Mutating a nanobody against a LysR family regulator

The surface this nanobody covers is mostly helical, rich in acidic side chains with nonpolar patches between them, and bordered by a loop. It belongs to the target, a LysR family transcriptional regulator from Bacteroidota. The binder meets it with its CDR2 and CDR3 loops and part of its framework.

Target sequence, possibly one domain of the protein: MGSKLLSEEIKFNYKIWLSTADDKGILGDGKWQILKAIEEHGSLVAATKALGITYRRTWGDLKKIEEMVGFAILDKERGGKDGGKSSLTPEGKRLVEAFDQFHIKMDQHMEAAFIEFRRMVNTRK

Starting nanobody: QVQLQESGGGLVQAGSSLRLACAATGSTSNISVMGWYRQAPGKQRGMVAIISKSGSTLYADSVKGRFTISRDNAKNTVYLQMNSLKPEDTATYYCHATDYKYRYGGYDRERYWGQGTQVTVSS

Computed backbone of the complex, before any changes:
Amino acid sequence: MGSKLLSEEIKFNYKIWLSTADDKGILGDGKWQILKAIEEHGSLVAATKALGITYRRTWGDLKKIEEMVGFAILDKERGGKDGGKSSLTPEGKRLVEAFDQFHIKMDQHMEAAFIEFRRMVNTRK
Amino acid sequence: QVQLQESGGGLVQAGSSLRLACAATGSTSNISVMGWYRQAPGKQRGMVAIISKSGSTLYADSVKGRFTISRDNAKNTVYLQMNSLKPEDTATYYCHATDYKYRYGGYDRERYWGQGTQVTVSS
Repeated sequence: MGSKLLSEEIKFNYKIWLSTADDKGILGDGKWQILKAIEEHGSLVAATKALGITYRRTWGDLKKIEEMVGFAILDKERGGKDGGKSSLTPEGKRLVEAFDQFHIKMDQHMEAAFIEFRRMVNTRK
Repeated sequence: QVQLQESGGGLVQAGSSLRLACAATGSTSNISVMGWYRQAPGKQRGMVAIISKSGSTLYADSVKGRFTISRDNAKNTVYLQMNSLKPEDTATYYCHATDYKYRYGGYDRERYWGQGTQVTVSS
């Protein structure tokens, strides 16, 4: 075995996002994590509190996503009136689950690709 | 920082079962994906099974129907139930975890590996 140029301490990173054909961003890693937090915590306000992000900006961003994908992701308020009790629609849950599977599959492929990249760099010859 | 500790490996006969466990400790609040990779001598490390916090799973074709991944989110522990073991399952099994940390401008992925546990399946 030759010496290793890339140590095991070196990690790689990447980002995933969906965009329109003219490169307007729709949904990426950040919004995906927010939607998962809404599902986990039961409401937008609880999710933004748990993540330490601002409610108003997040709500606005999610509404823009709804406009771009053409379906509601957040339920309308059903009874509470503090504005932050919205939860995911069935369509929103499906989107989160599908994007979750997309991320899992991409993580596997990216790990496989990085393992090969490290091998190629660390191989003398 | 996250530390991963595997357990449950060993030497077994073909057809036997083993259960691996991997516990995550440290700053574990946002571990979104956990799972298992394996590496046999002379081969590259490959995915065996992974599971998200919400329970979504992905398996390598070679282990479908025989292996089951599960996760205890409260303990930040992932398990791999390995049934009907074959000699070709012999490998070092590595725990893997992906943590998503929020920063302004998005989430960064941090990925962690355990030191590995040996599984040897004799014919």

The structures, and every gain, loss or lack of change described here, come from computation rather than measurement. Residues are numbered sequentially along each chain, not by an antibody scheme. Each step mutates the binder and is compared with the working design, the best so far.

What does Thr98Leu + Tyr107Leu + Asp108Glu do in CDR3? Computed binding goes up, and this becomes the working design. Thr98 only grazed target Asp107, whereas leucine rests against it and Glu111. Leu107 exchanges tyrosine's contacts with target Gly30 and Gln33 for Asp29. Asp108 had no stable partner, but the longer glutamate forms a salt bridge to target Lys11 and touches Asn13. The benefit cannot be assigned to any one mutation.

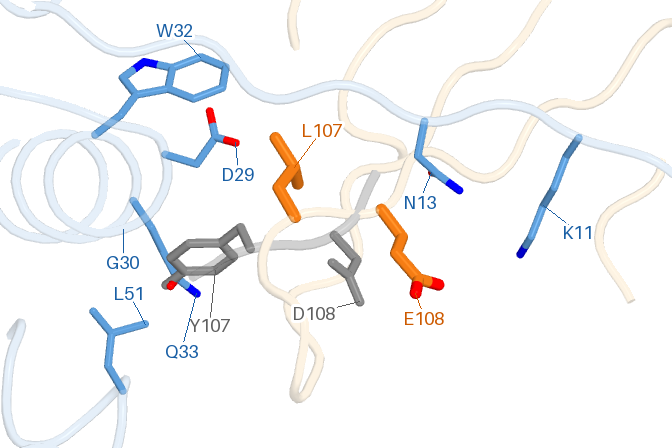
Tyr107Leu and Asp108Glu near target Lys11, Asn13, Asp29 and Gln33, with old side chains gray, new ones orange and target residues blue. Each close-up shows one of several predicted models, with close polar atoms joined by dashes; only those that persist from model to model count as bonds in the text.

How does Leu58Phe + Tyr100Val + Leu107Phe fare? It ranks far worse and is dropped. In the working design, Leu58 touches target Lys105, Leu107 touches target Asp29, and Tyr100 lies against target Trp32 while hydrogen bonding to Asp107. The variant cannot be placed reliably on the target, so its contacts are unknown and no single mutation can be blamed.

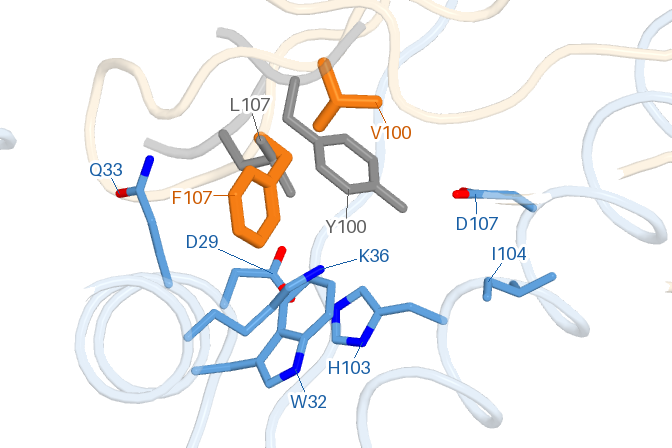
Leu107Phe and Tyr100Val with target Asp29, Trp32 and Asp107.

What follows from Arg109Met? It is predicted to weaken binding, so arginine stays. Arg109 hydrogen bonds with Asn13 and Tyr14 in the target loop and pairs with target Asp107. Methionine still touches the loop, but those polar links disappear and the binder shifts. This suggests that the position needs a side chain able to donate a hydrogen bond.

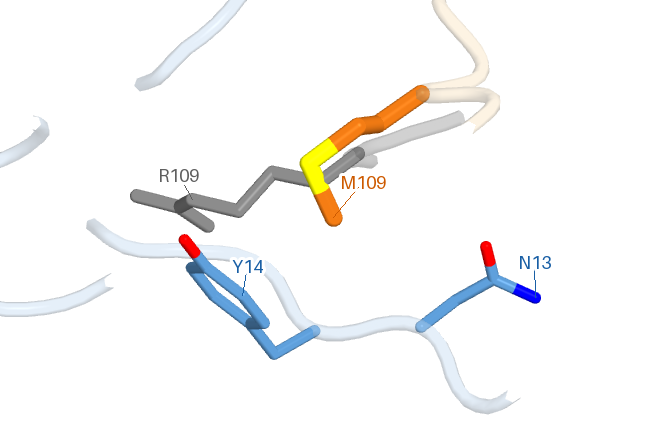
Arg109Met beside target Asn13 and Tyr14, with the old binder laid onto the new pose.

What about Tyr100Ile alone? Computed binding goes down sharply, and the mutation is discarded. No dependable bound arrangement emerges. Isoleucine is nonpolar, but offers neither a flat ring for target Trp32 nor a hydroxyl for target Asp107. The valine tried earlier also lacks both, so one or both features probably matter.

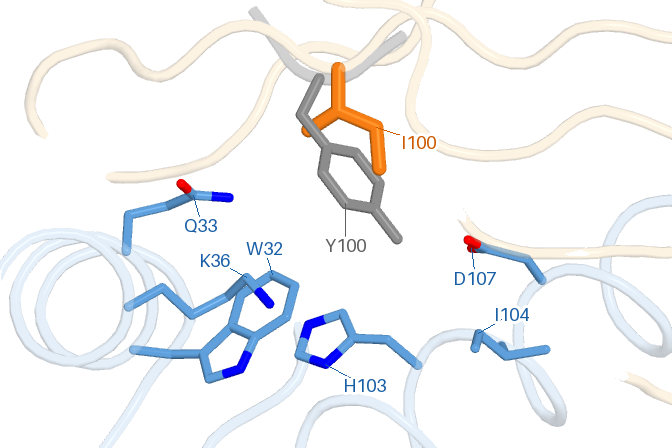
Tyr100Ile among target Trp32, His103 and Asp107.

How does Ser54Arg in CDR2 compare? It ranks better and joins the working design. Serine hydrogen bonded to target Asp100. Arginine stretches along target Val96, Glu97 and Asp100 and forms a salt bridge with Glu39, while binder Ser52 and Ser56 take up hydrogen bonds to target Asp100. A long, positive side chain seems well matched to this acidic patch.

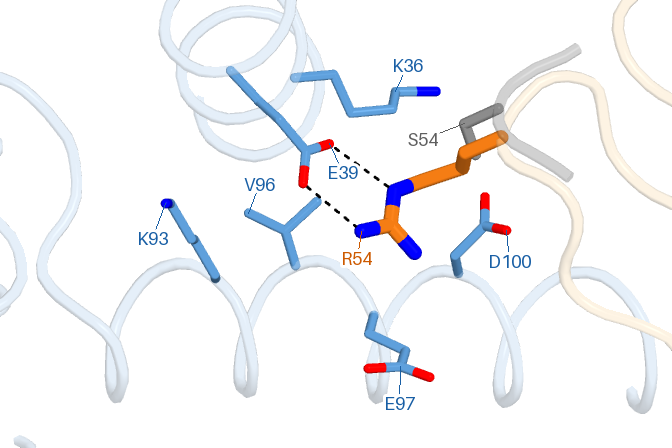
Ser54Arg with target Glu39, Val96, Glu97 and Asp100.

What happens with Leu107Met + Arg109Tyr + Arg111His? The combination is expected to reduce affinity greatly and is not kept. Besides altering the binder residues at target Asp29 and Tyr14, it removes Arg111, which hydrogen bonds to the backbone of target Phe12 and pairs with target Glu111. The variant has no trustworthy placement, and this step cannot separate the mutations' effects.

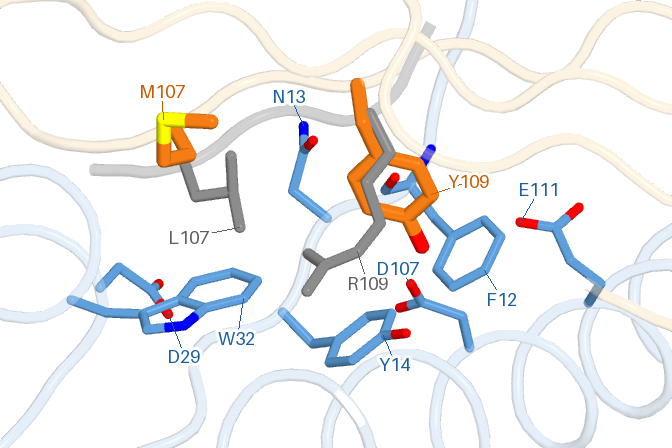
Arg109Tyr and Leu107Met near target Asn13, Tyr14 and Asp29, with the variant laid onto the earlier design's pose.

What is the effect of His96Leu, at the base of CDR3? Computed binding goes down, so histidine remains. His96 lies against target Glu111, while leucine finds no lasting contact. A polar ring may be a better neighbor for that carboxylate than a hydrocarbon is. New interactions elsewhere, including a salt bridge from binder Arg54 to target Glu97, do not compensate.

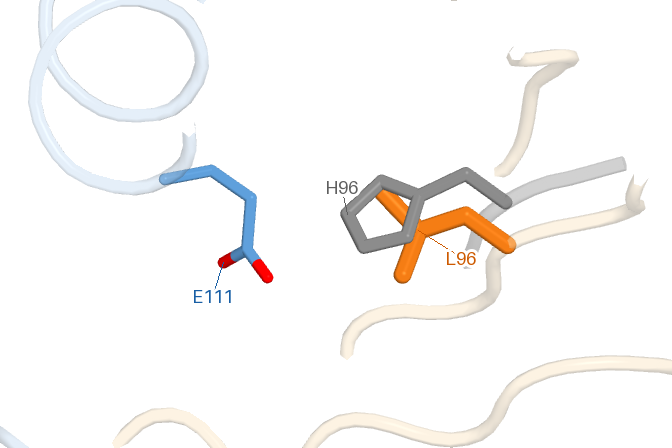
His96Leu beside target Glu111.

How does Leu58Phe do by itself? It ranks worse, and the working design keeps leucine. Either side chain at this CDR2 position sits against target Lys105 and Gln108, while binder Arg54 trades contact with target Glu97 for Lys36. The contacts offer no clear explanation for the decline.

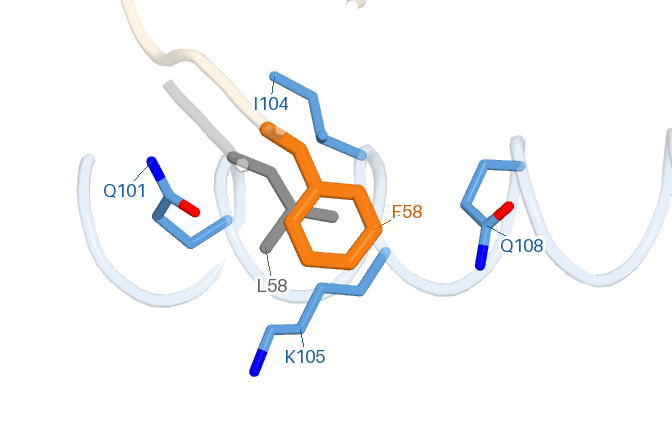
Leu58Phe with target Gln101, Ile104, Lys105 and Gln108.

What does Leu107Thr bring? It is predicted to weaken binding and is set aside. Threonine retains leucine's contact with target Asp29 and adds hydrogen bonds to that residue's backbone and to target Gln33. Yet binder Glu108 loses its contact with target Asn13, and binder Arg109 loses its backbone hydrogen bond there. The local gains may come at the expense of the fit along the target loop.

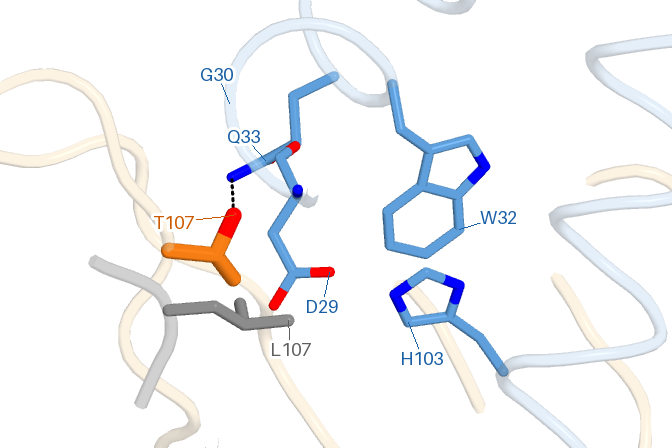
Leu107Thr near target Asp29, Gly30 and Gln33.

What does Arg109Tyr do on its own? It is expected to enhance affinity and is carried forward. Tyrosine gives up arginine's salt bridge to target Asp107 but preserves the hydrogen bonds to target Asn13 and the Tyr14 backbone. It also touches and hydrogen bonds to target His103, as binder Tyr100 now does. Set beside methionine, this suggests that packing combined with hydrogen bonding matters more here than charge. It also shows that a poorly ranked combination can conceal a useful mutation.

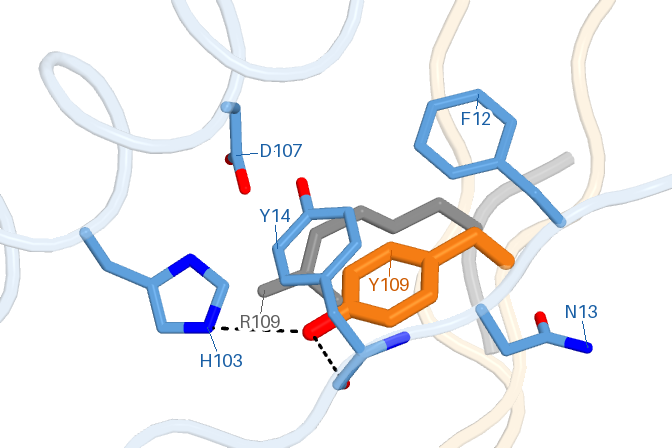
Arg109Tyr among target Asn13, Tyr14, His103 and Asp107.

What comes of Ser56Ala in CDR2? Computed binding goes up, and alanine enters the working design. Serine's hydrogen bond to target Asp100 gives way to close contact with Asp100 and Ile104. Binder Ser52 also releases target Asp100, which now forms a salt bridge with binder Arg54. Removing the hydroxyl may free the carboxylate for arginine while suiting the nearby isoleucine.

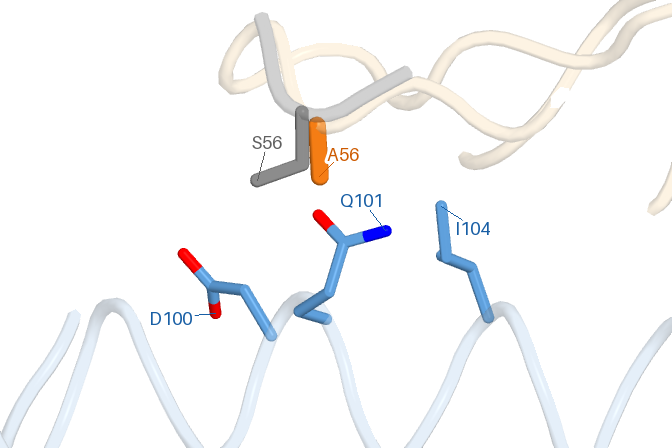
Ser56Ala with target Asp100, Gln101 and Ile104.

Where does Gly105Arg rank? It comes out about the same, so glycine stays. This CDR3 position hydrogen bonds to target Lys15 through its backbone, which either residue can supply. The added side chain finds no partner, a likely reason it makes little difference.

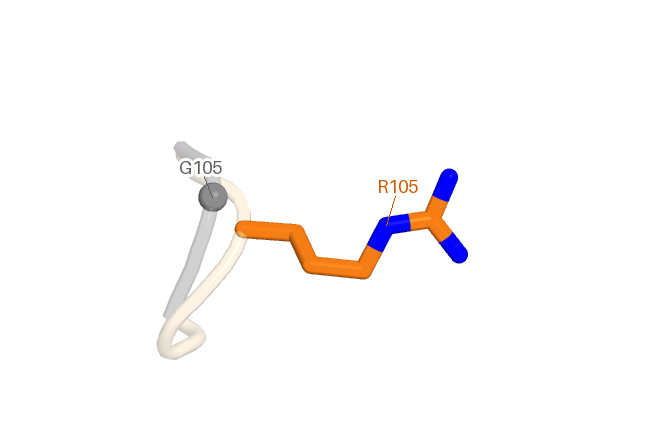
Gly105Arg, with no target residue close enough to be drawn.

What is the result of Arg111Leu? It is predicted to weaken binding severely and is rejected. Arginine spans the target's loop and helix, bonding to the Phe12 backbone and pairing with Glu111. Leucine's side chain can do neither, and the variant cannot be positioned with confidence. Losing this link may also explain the earlier combination containing Arg111His, though that mutation is never tested alone.

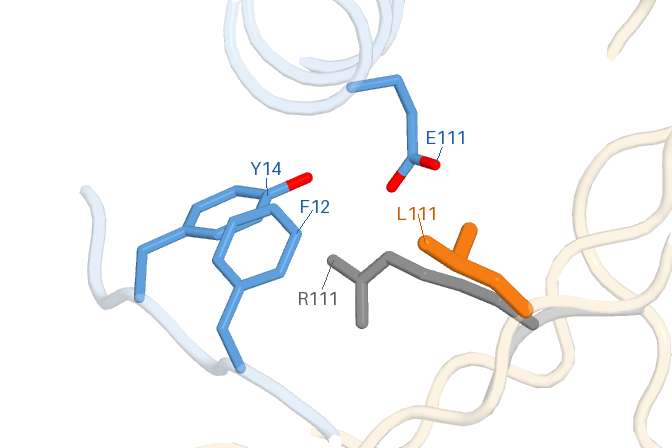
Arg111Leu near target Phe12, Tyr14 and Glu111, with the variant laid onto the earlier design's pose.

How does the design respond to Arg54Leu? Computed binding goes down, and arginine is retained. Leucine still touches target Lys36 and Asp100, but cannot reproduce the salt bridges to Glu39 and Asp100. Binder Ala56 also loses contact with target Ile104. Arginine's charge therefore appears to contribute beyond its bulk.

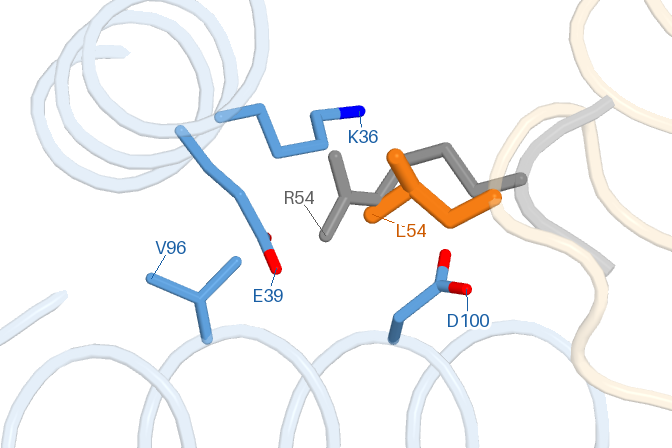
Arg54Leu with target Lys36, Glu39, Val96 and Asp100.

What about His96Asn + Leu98Tyr + Gly105Glu? It ranks far worse, leaving the working design unchanged. Asn96 loses histidine's now faint contact with target Glu111, Tyr98 adds a hydrogen bond to leucine's contact with target Asp107, and Glu105 keeps the backbone bond to target Lys15. Farther away, binder Gln44 parts from target Glu116, and binder Arg54 from target Asp100. Those losses may contribute, but the contacts do not reveal which mutation is responsible.

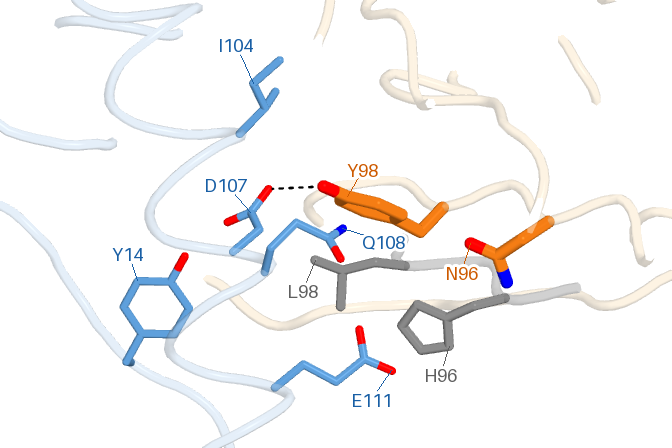
Leu98Tyr and His96Asn near target Asp107, Gln108 and Glu111.

The best design overall carries Ser54Arg + Ser56Ala + Thr98Leu + Tyr107Leu + Asp108Glu + Arg109Tyr. It ranks far better than the start, and its interface is predicted with confidence.

Final sequence: QVQLQESGGGLVQAGSSLRLACAATGSTSNISVMGWYRQAPGKQRGMVAIISKRGATLYADSVKGRFTISRDNAKNTVYLQMNSLKPEDTATYYCHALDYKYRYGGLEYERYWGQGTQVTVSS

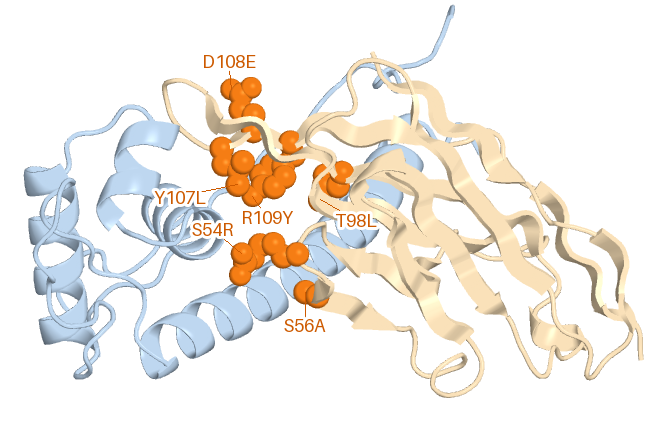
The whole final complex, with the target pale blue, the binder pale orange and side chains that differ from the start as orange spheres.

Against this target, the predictions favor a CDR3 anchored by Tyr100, Tyr109 and Arg111. The tyrosines supply rings and hydrogen bonds around target Trp32, His103 and Tyr14, while the arginine joins target Phe12 to Glu111. In CDR2, they favor a long, positive side chain at 54 facing target Glu39 and Asp100, a small nonpolar one at 56, and leucine over phenylalanine at 58. Binder Leu98, Leu107 and Glu108 are supported as a group, with leucine also preferred to threonine at 107.

The predictions argue against aliphatic replacements at binder positions 100 and 111 above all, and also at 54, 96 and 109. They likewise discourage adding hydrogen bonds at the expense of existing contacts, particularly those that hold CDR3 along the target loop from Lys11 to Lys15.